Reshaping a nanobody against a FeoA family protein

The starting design is a 118-residue nanobody that sits against a FeoA family protein from Croceitalea, mainly through its CDR2 loop. The structures and binding effects described here come from computation, not laboratory measurement. Residues are numbered sequentially along each chain, without an antibody numbering scheme.

Target sequence: MATVAELKKGQKGIIKEFSDAFLPIKLLELGCLPGNMVELVQVAPLKDPIYINVNGSHISIRRSVAAQIELDIIEDTPVL

Starting nanobody: EVQLQESGGGLVQAGGSLRLSCAASGSLTNVLMMGWYRQAPGKQREVVAVILSRGLTSYVDSVKGRFTISRDNAKNTVYLQMNSLKPEDTAVYYCNVRFRDYGVYDEWGKGTLVTVSS

Folding the sequences together gives this model.
């Protein structure tokens, strides 16, 4: 099971679900909804926070929050 | 086509309880999330409670411990049990379903008015 915290720079995933203990309602309000795409854009120099693109919105989150967002990771297929 | 119909609203004294129901017509496929939102006069619509496809729930802080969201998949129905109601809970309550068909869709109910008198 993959999460936003496990994305590499430029990698994308589709949000599936959230981890069990706590779902911050504000994440839903920012666009972290099941079905939406997330891309890892950048990692801060100290490896936290991370900068993500969620369905066109750019936000910064802690890795601990990112680890609660479960994804299906999208594999890129080159077009030749 | 999916349509949502809320019921259970009404007038209640502070401290009272209501149970809202939201029935979906038609067959729902690939439900991602169901929820209840509310809109008080002069305010923006706000999320109250959600339930995700795996059963995880979340609530706005002002209702935690007082409201409970649940669903009955056999009846395609989502519920909001509202206990210890306060005048500040007065609003039109809307049901929402987010699902996948040929894309991701949100359907909204028409709303049911809840009035809590002091």

In CDR2, Ser53 and Arg54 meet the target's Glu17, and Arg54 forms a salt bridge with target Glu70. Leu52, Leu56 and Ser58 cover the region around target Phe18 and Leu23, while Val50 and framework Val47 lean on a target helix at Ile25. Nearby, CDR1 and CDR3 meet the target's stretch from Leu33 to Asn36. Each round makes several swaps in the current lead, which to begin with is this design.

Round 1 puts phenylalanine in place of Thr29 and histidine in place of Met34. Predicted binding versus the current lead: about equivalent. Neither CDR1 position holds a lasting contact with the target before or after, which probably explains the indifference.

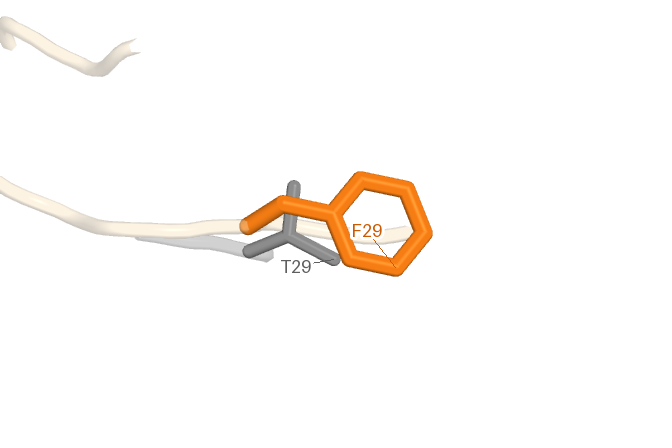
Phenylalanine in place of Thr29, with no target residue near enough to draw; close-ups show old side chains gray, new ones orange and target residues blue. These views use one predicted model apiece and draw its polar contacts as dashes; the text follows the consensus of the predictions, so the two can differ.

Round 2 tries serine in place of Val50, isoleucine in place of both Arg54 and Leu56, and aspartate in place of Val104. What this does to predicted binding is reduce it sharply. The variant cannot be placed reliably, so only the old contacts can guide us. Val50 gave nonpolar cover to target Ile25 and Leu28, Arg54 paired with target Glu70, and Val104 lay against target Gly35. Altering all of these may be too much at once.

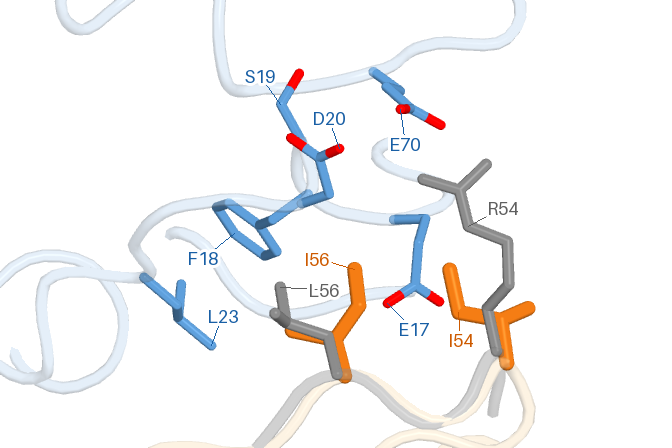
Isoleucines at 54 and 56, overlaid on the earlier pose near target Glu17, Phe18 and Glu70.

Round 3 has serine in place of Arg54 and isoleucine in place of Leu56. The complex is likely about as tight as the current lead's. Ser54 gives up the salt bridge but hydrogen-bonds to target Glu17, a bond that Ser53 loses. Ile56 keeps only target Asp20 from the leucine's neighbors. The salt bridge thus looks dispensable here, perhaps because a polar partner for Glu17 remains. The lead is unchanged.

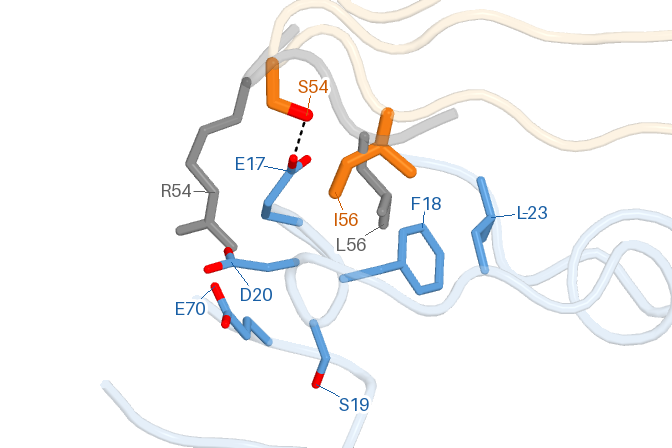
Ser54 and Ile56 beside target Glu17, Asp20 and Glu70.

If we introduce isoleucine in place of Arg54 and glutamine in place of Leu56 in round 4, we can expect much looser binding. No dependable pose emerges. Unlike serine, isoleucine has no side-chain donor for target Glu17, and glutamine brings a polar amide to a site bordered by target Phe18 and Leu23. Either mismatch could matter.

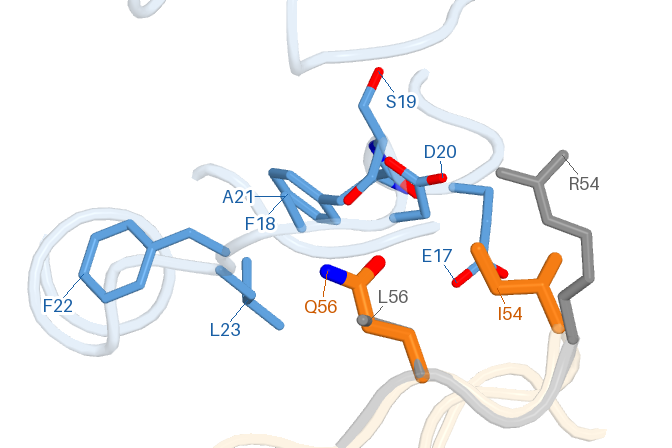
Ile54 and Gln56, overlaid on the earlier pose near target Glu17, Phe18 and Leu23.

Round 5 places phenylalanine at Leu32 and tyrosine at Ser58. Predicted binding against the current lead: far weaker. Leu32 rested on target Pro34, and little Ser58 hydrogen-bonded to the backbone of target Leu23. The rings may be too bulky for these sites, though the variant's position is too uncertain to tell.

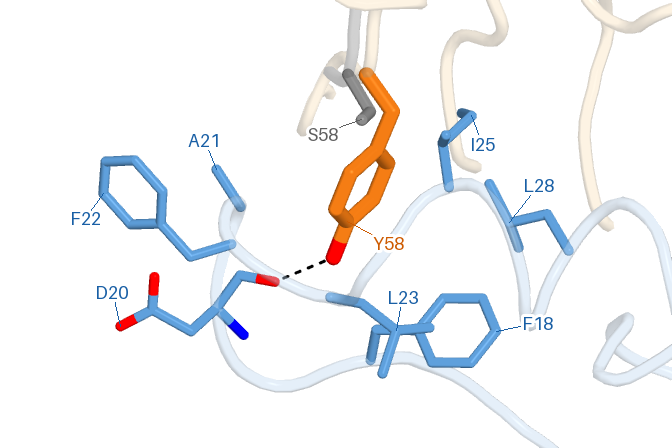
Tyrosine in place of Ser58, near target Phe18, Leu23, Ile25 and Leu28.

Round 6 uses valine in place of Leu52 and asparagine in place of Ser53. The predicted effect on binding is essentially nothing. Val52 keeps target Phe18 but no longer reaches Glu17 or Leu23, and Asn53 only grazes the glutamate that serine hydrogen-bonded. Leucine's full reach seems unnecessary at 52. The starting design remains the lead.

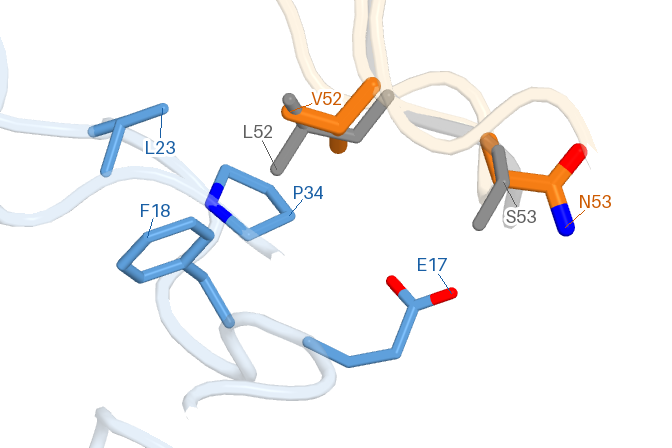
Val52 and Asn53 beside target Glu17 and Phe18.

Round 7 moves to CDR3, with tyrosine in place of Arg98 and tryptophan in place of Arg100. This complex is likely looser than the current lead's, and its geometry is unresolved. Arg100 only brushed the target, but Arg98 lay along target Leu33 and hydrogen-bonded to Asn36 and the backbone of Pro34. A rigid tyrosine would struggle to copy that arrangement.

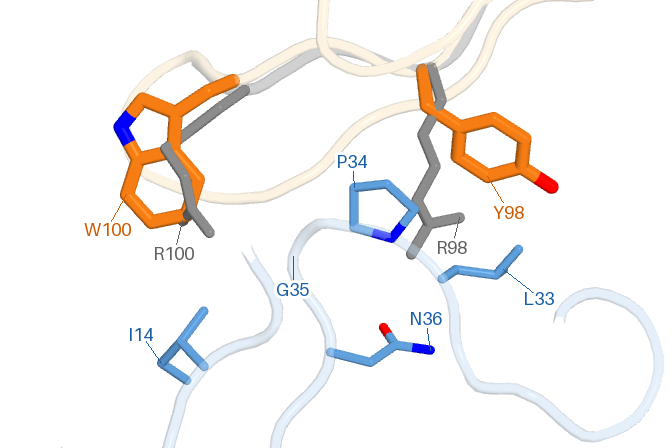
Tyr98 and Trp100, overlaid on the earlier pose near target Ile14, Pro34 and Asn36.

With threonine in place of Val50, alanine in place of Leu52, arginine in place of Leu56 and isoleucine in place of Val104, round 8 is expected to bind much more loosely. There is no trustworthy pose. The CDR2 swaps all shrink or polarize side chains that covered target Phe18, Leu23, Ile25 and Leu28, so lost nonpolar contact is a plausible cause.

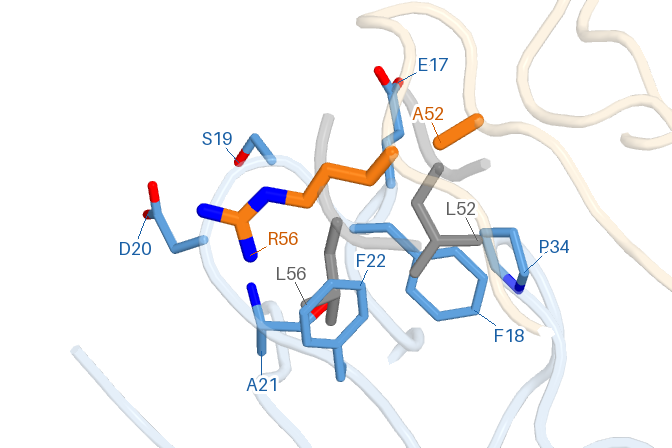
Ala52 and Arg56 near target Glu17, Phe18 and Asp20.

Round 9 puts threonine in place of Leu52 and glycine in place of Tyr102. Predicted binding versus the current lead: stronger. Threonine stays against target Glu17 and Phe18 and adds a hydrogen bond to the glutamate, while Leu56 picks up target Ala21. With both a hydroxyl and a methyl, threonine suits a spot where an acid adjoins an aromatic ring. Position 102 makes no lasting contact, though glycine could affect the loop. Both swaps are carried forward.

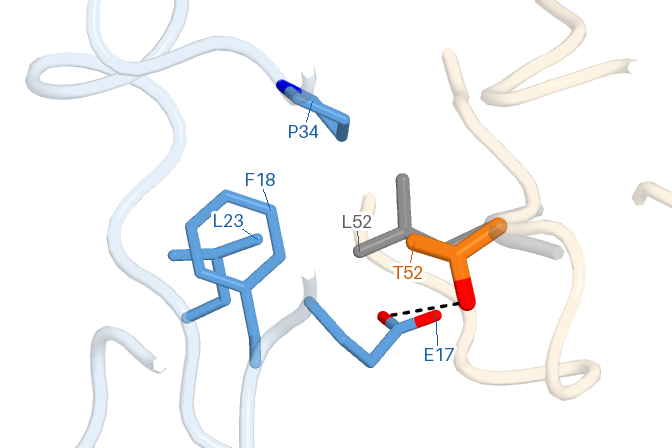
Threonine in place of Leu52, beside target Glu17 and Phe18.

Round 10 brings leucine in place of Ser58 and glycine in place of Asp101. What this does to predicted binding is improve it. Position 58 trades its bond to the backbone of target Leu23 for nonpolar contact with Phe18 and Leu28, and position 101 stays off the target. The nanobody also shifts: Val60 and Asp61 reach target Glu29 and Arg100 forms a salt bridge with target Asp72, while Val47 leaves the helix and Arg98 slips off target Leu33. Leucine's fit is an appealing explanation, but the gain belongs to the pair, and both join the lead.

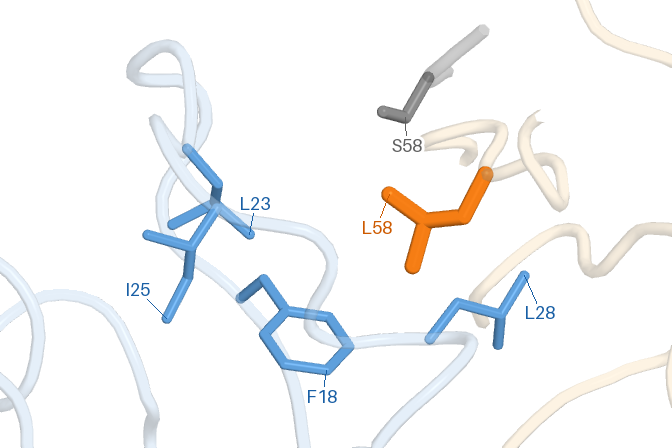
Leucine in place of Ser58, among target Phe18, Leu23, Ile25 and Leu28.

Round 11 sets tyrosine in place of both Thr52 and Leu56. The complex is likely far looser than the current lead's, with no clear binding position. Both old side chains touched target Phe18, and the threonine also bonded to Glu17. A pair of large rings may crowd this spot.

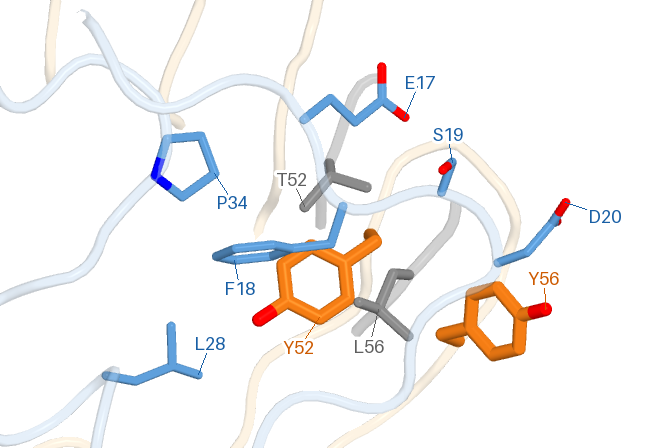
Tyr52 and Tyr56 near target Glu17, Phe18 and Asp20.

If round 12 introduces serine in place of Tyr59 and phenylalanine in place of Arg98, the prediction is much looser binding. The variant finds no convincing placement. Tyr59 only skimmed the target helix, so suspicion falls more on phenylalanine, which cannot supply arginine's hydrogen bonds to target Pro34 and Asn36.

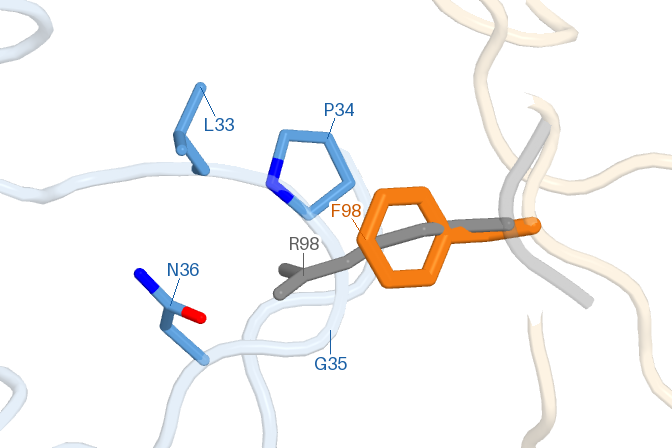
Phe98, overlaid on the earlier pose beside target Leu33 through Asn36.

Round 13 combines glutamate in place of Tyr59, tyrosine in place of Arg98, asparagine in place of Arg100 and phenylalanine in place of Val104. Predicted binding against the current lead: far weaker. The pose is uncertain, but the swaps remove both arginines that gripped the target from CDR3, add bulk beside target Gly35 and put an acid near target Glu29.

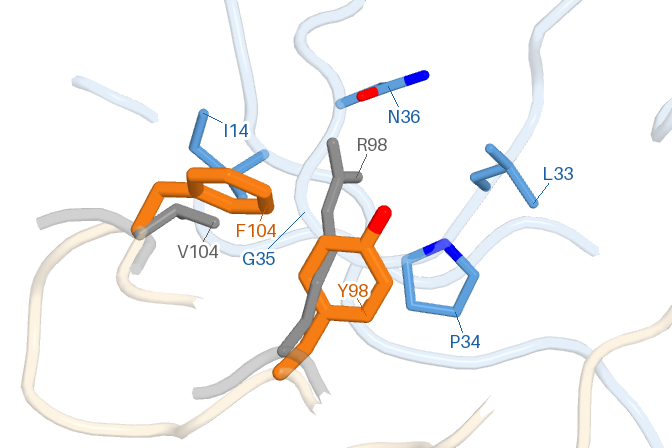
Tyr98 and Phe104, overlaid on the earlier pose near target Pro34, Gly35 and Asn36.

Round 14 has valine in place of Leu32 and phenylalanine in place of Arg100. The predicted effect is to reduce binding. Val32 keeps target Pro34 but loses Lys16, which leucine reaches in the current lead. Phe100 settles against target Ile14 and Gly35, giving up the salt bridge to Asp72. Elsewhere, Met33 gains target Leu33 and Asp61 loses its backbone bond to target Glu29. The new nonpolar contacts apparently do not repay the losses.

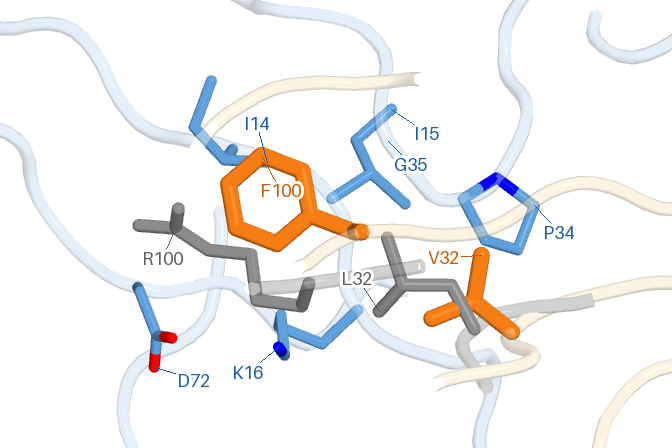
Val32 and Phe100 near target Ile14, Lys16, Pro34 and Asp72.

In round 15, the complex bearing tyrosine in place of Leu56 and leucine in place of Arg98 is likely much looser than the current lead's. Its arrangement cannot be pinned down. Leucine cannot replace the arginine's bonds to target Pro34 and Asn36, and tyrosine may fit poorly against target Phe18. Changes at both positions have featured in earlier losses, so blame is hard to divide.

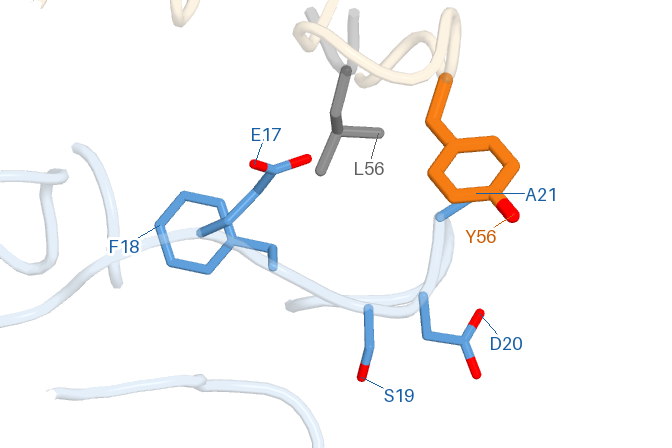
Tyrosine in place of Leu56, near target Phe18, Asp20 and Ala21.

If round 16 introduces phenylalanine in place of both Leu32 and Arg54, glutamine in place of Arg98 and lysine in place of Arg100, we can expect far looser binding. No reliable pose results. In the current lead, Arg54 bonds with target Glu17, Glu70 and the backbone of Phe18, and a phenyl ring offers those polar groups little. Glutamine is polar but shorter than arginine, and may fall short of target Asn36.

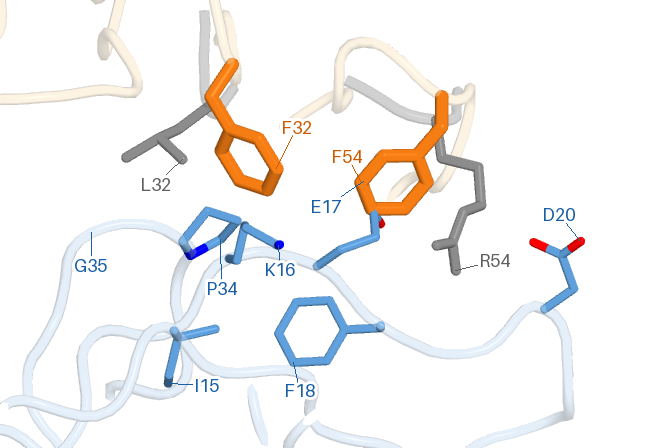
Phe32 and Phe54, overlaid on the earlier pose near target Lys16, Glu17 and Pro34.

Round 17 restores leucine in place of Thr52 and puts alanine in place of Thr57. Predicted binding versus the current lead: far weaker. Leucine touches target Glu17, Phe18 and Pro34 but cannot keep threonine's hydrogen bond. Arg54 loses its backbone bond to target Glu17, and the links from Asp61 to target Glu29 and from Arg100 to target Asp72 vanish, while Met33, Val47 and Arg98 gain some packing. Position 57 has no lasting contact either way. This supports threonine at 52, although the alanine could act indirectly.

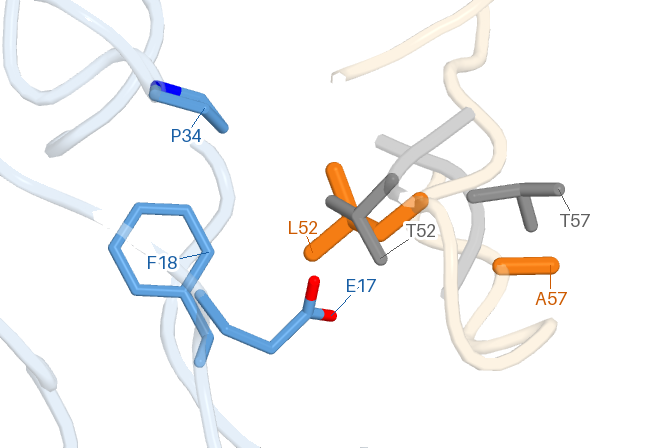
Leu52 and Ala57, with target Glu17, Phe18 and Pro34.

Round 18 uses phenylalanine in place of Met33, tyrosine in place of Val50, lysine in place of Arg54 and leucine in place of Arg98. What this does to predicted binding is cut it sharply, leaving the pose in doubt. Rings replace smaller residues near target Pro34 and Leu28, and the bonds of Arg98 are forfeited again. Lysine preserves the charge facing target Glu70, but cannot be judged in this company.

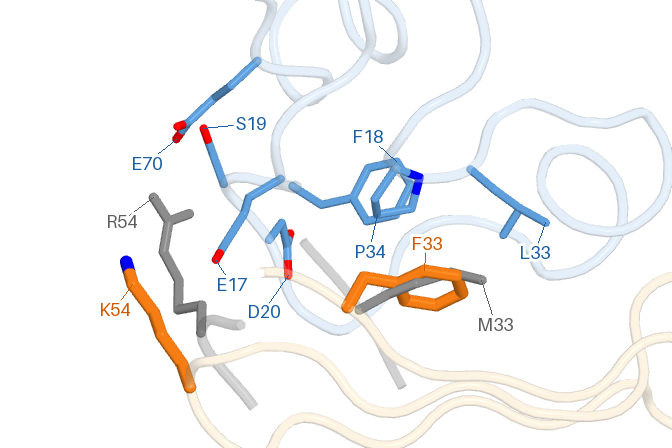
Phe33 and Lys54 near target Glu17, Pro34 and Glu70.

Round 19 puts threonine in place of Met34, arginine in place of Ser53, leucine in place of Phe99 and proline in place of Val104. The complex is likely tighter than the current lead's. Arg53 makes a backbone hydrogen bond with target Glu17, which serine also bonded. Pro104 rests on target Gly35 as valine did, and positions 34 and 99 remain off the interface. The pose shifts, bringing Met33 onto target Leu28 and Val47 onto Ile25. However, Thr52 loses its packing against target Glu17, Val60 and Asp61 release target Glu29, and framework Glu46 comes close to that like charge. These mixed contacts do not clearly explain the gain. All four swaps are kept.

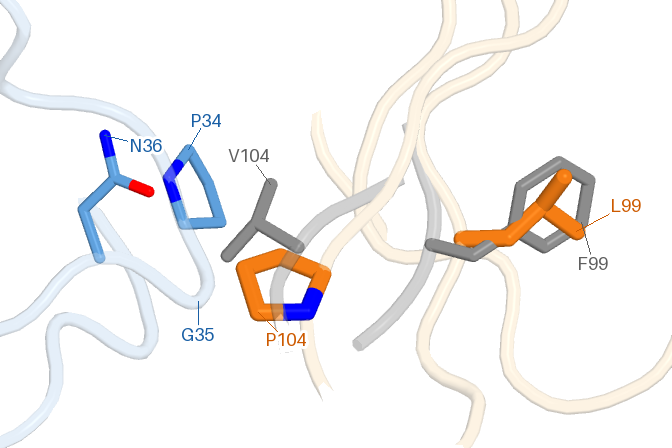
Leu99 and Pro104 near target Pro34, Gly35 and Asn36, with the earlier binder superimposed on the variant's pose.

That variant is the best design overall, combining the swaps of rounds 9, 10 and 19. It is predicted to bind far better than the starting nanobody, with a confidently modelled interface.

Final nanobody: EVQLQESGGGLVQAGGSLRLSCAASGSLTNVLMTGWYRQAPGKQREVVAVITRRGLTLYVDSVKGRFTISRDNAKNTVYLQMNSLKPEDTAVYYCNVRLRGGGPYDEWGKGTLVTVSS

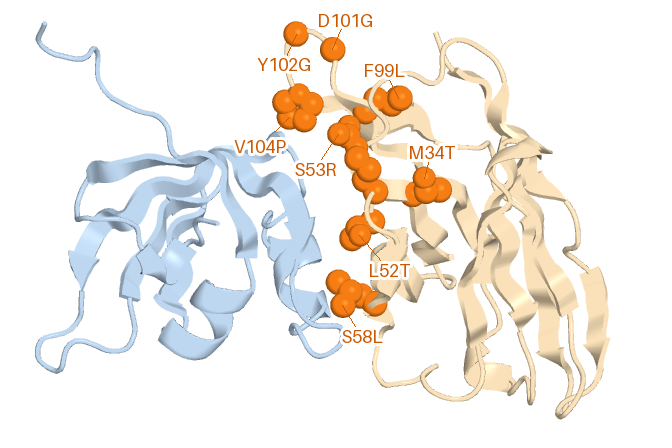
The final complex, with the target pale blue, the nanobody pale orange and side chains that differ from the start as orange spheres.

For this target, the predictions favor polar partners around its Glu17 and Glu70. Threonine at binder position 52 serves both Glu17 and the neighboring Phe18, with arginines following at 53 and 54. Serine is tolerated at 54 in the starting design, whereas variants with nonpolar residues there fare badly.

Beside that site, the predictions favor medium or small aliphatic side chains. Binder Leu58 spans target Phe18, Ala21, Leu23, Ile25 and Leu28 in the final model, flanked by Leu56, Val50 and framework Val47 and Val60. Along the target's Leu33 to Asn36, they favor Leu32 and Met33, a compact residue at 104 and above all Arg98, since every variant lacking it is predicted to bind more weakly. Arg100 also looks worth keeping, though its final partner is the backbone of target Gly35 rather than Asp72.

The changes to avoid are aromatic rings at these contact positions, polar residues at 50 or 56, and the loss of hydrogen-bond donors at 98 and 100. Because the swaps always came in groups, each of these preferences is an inference from the overall pattern.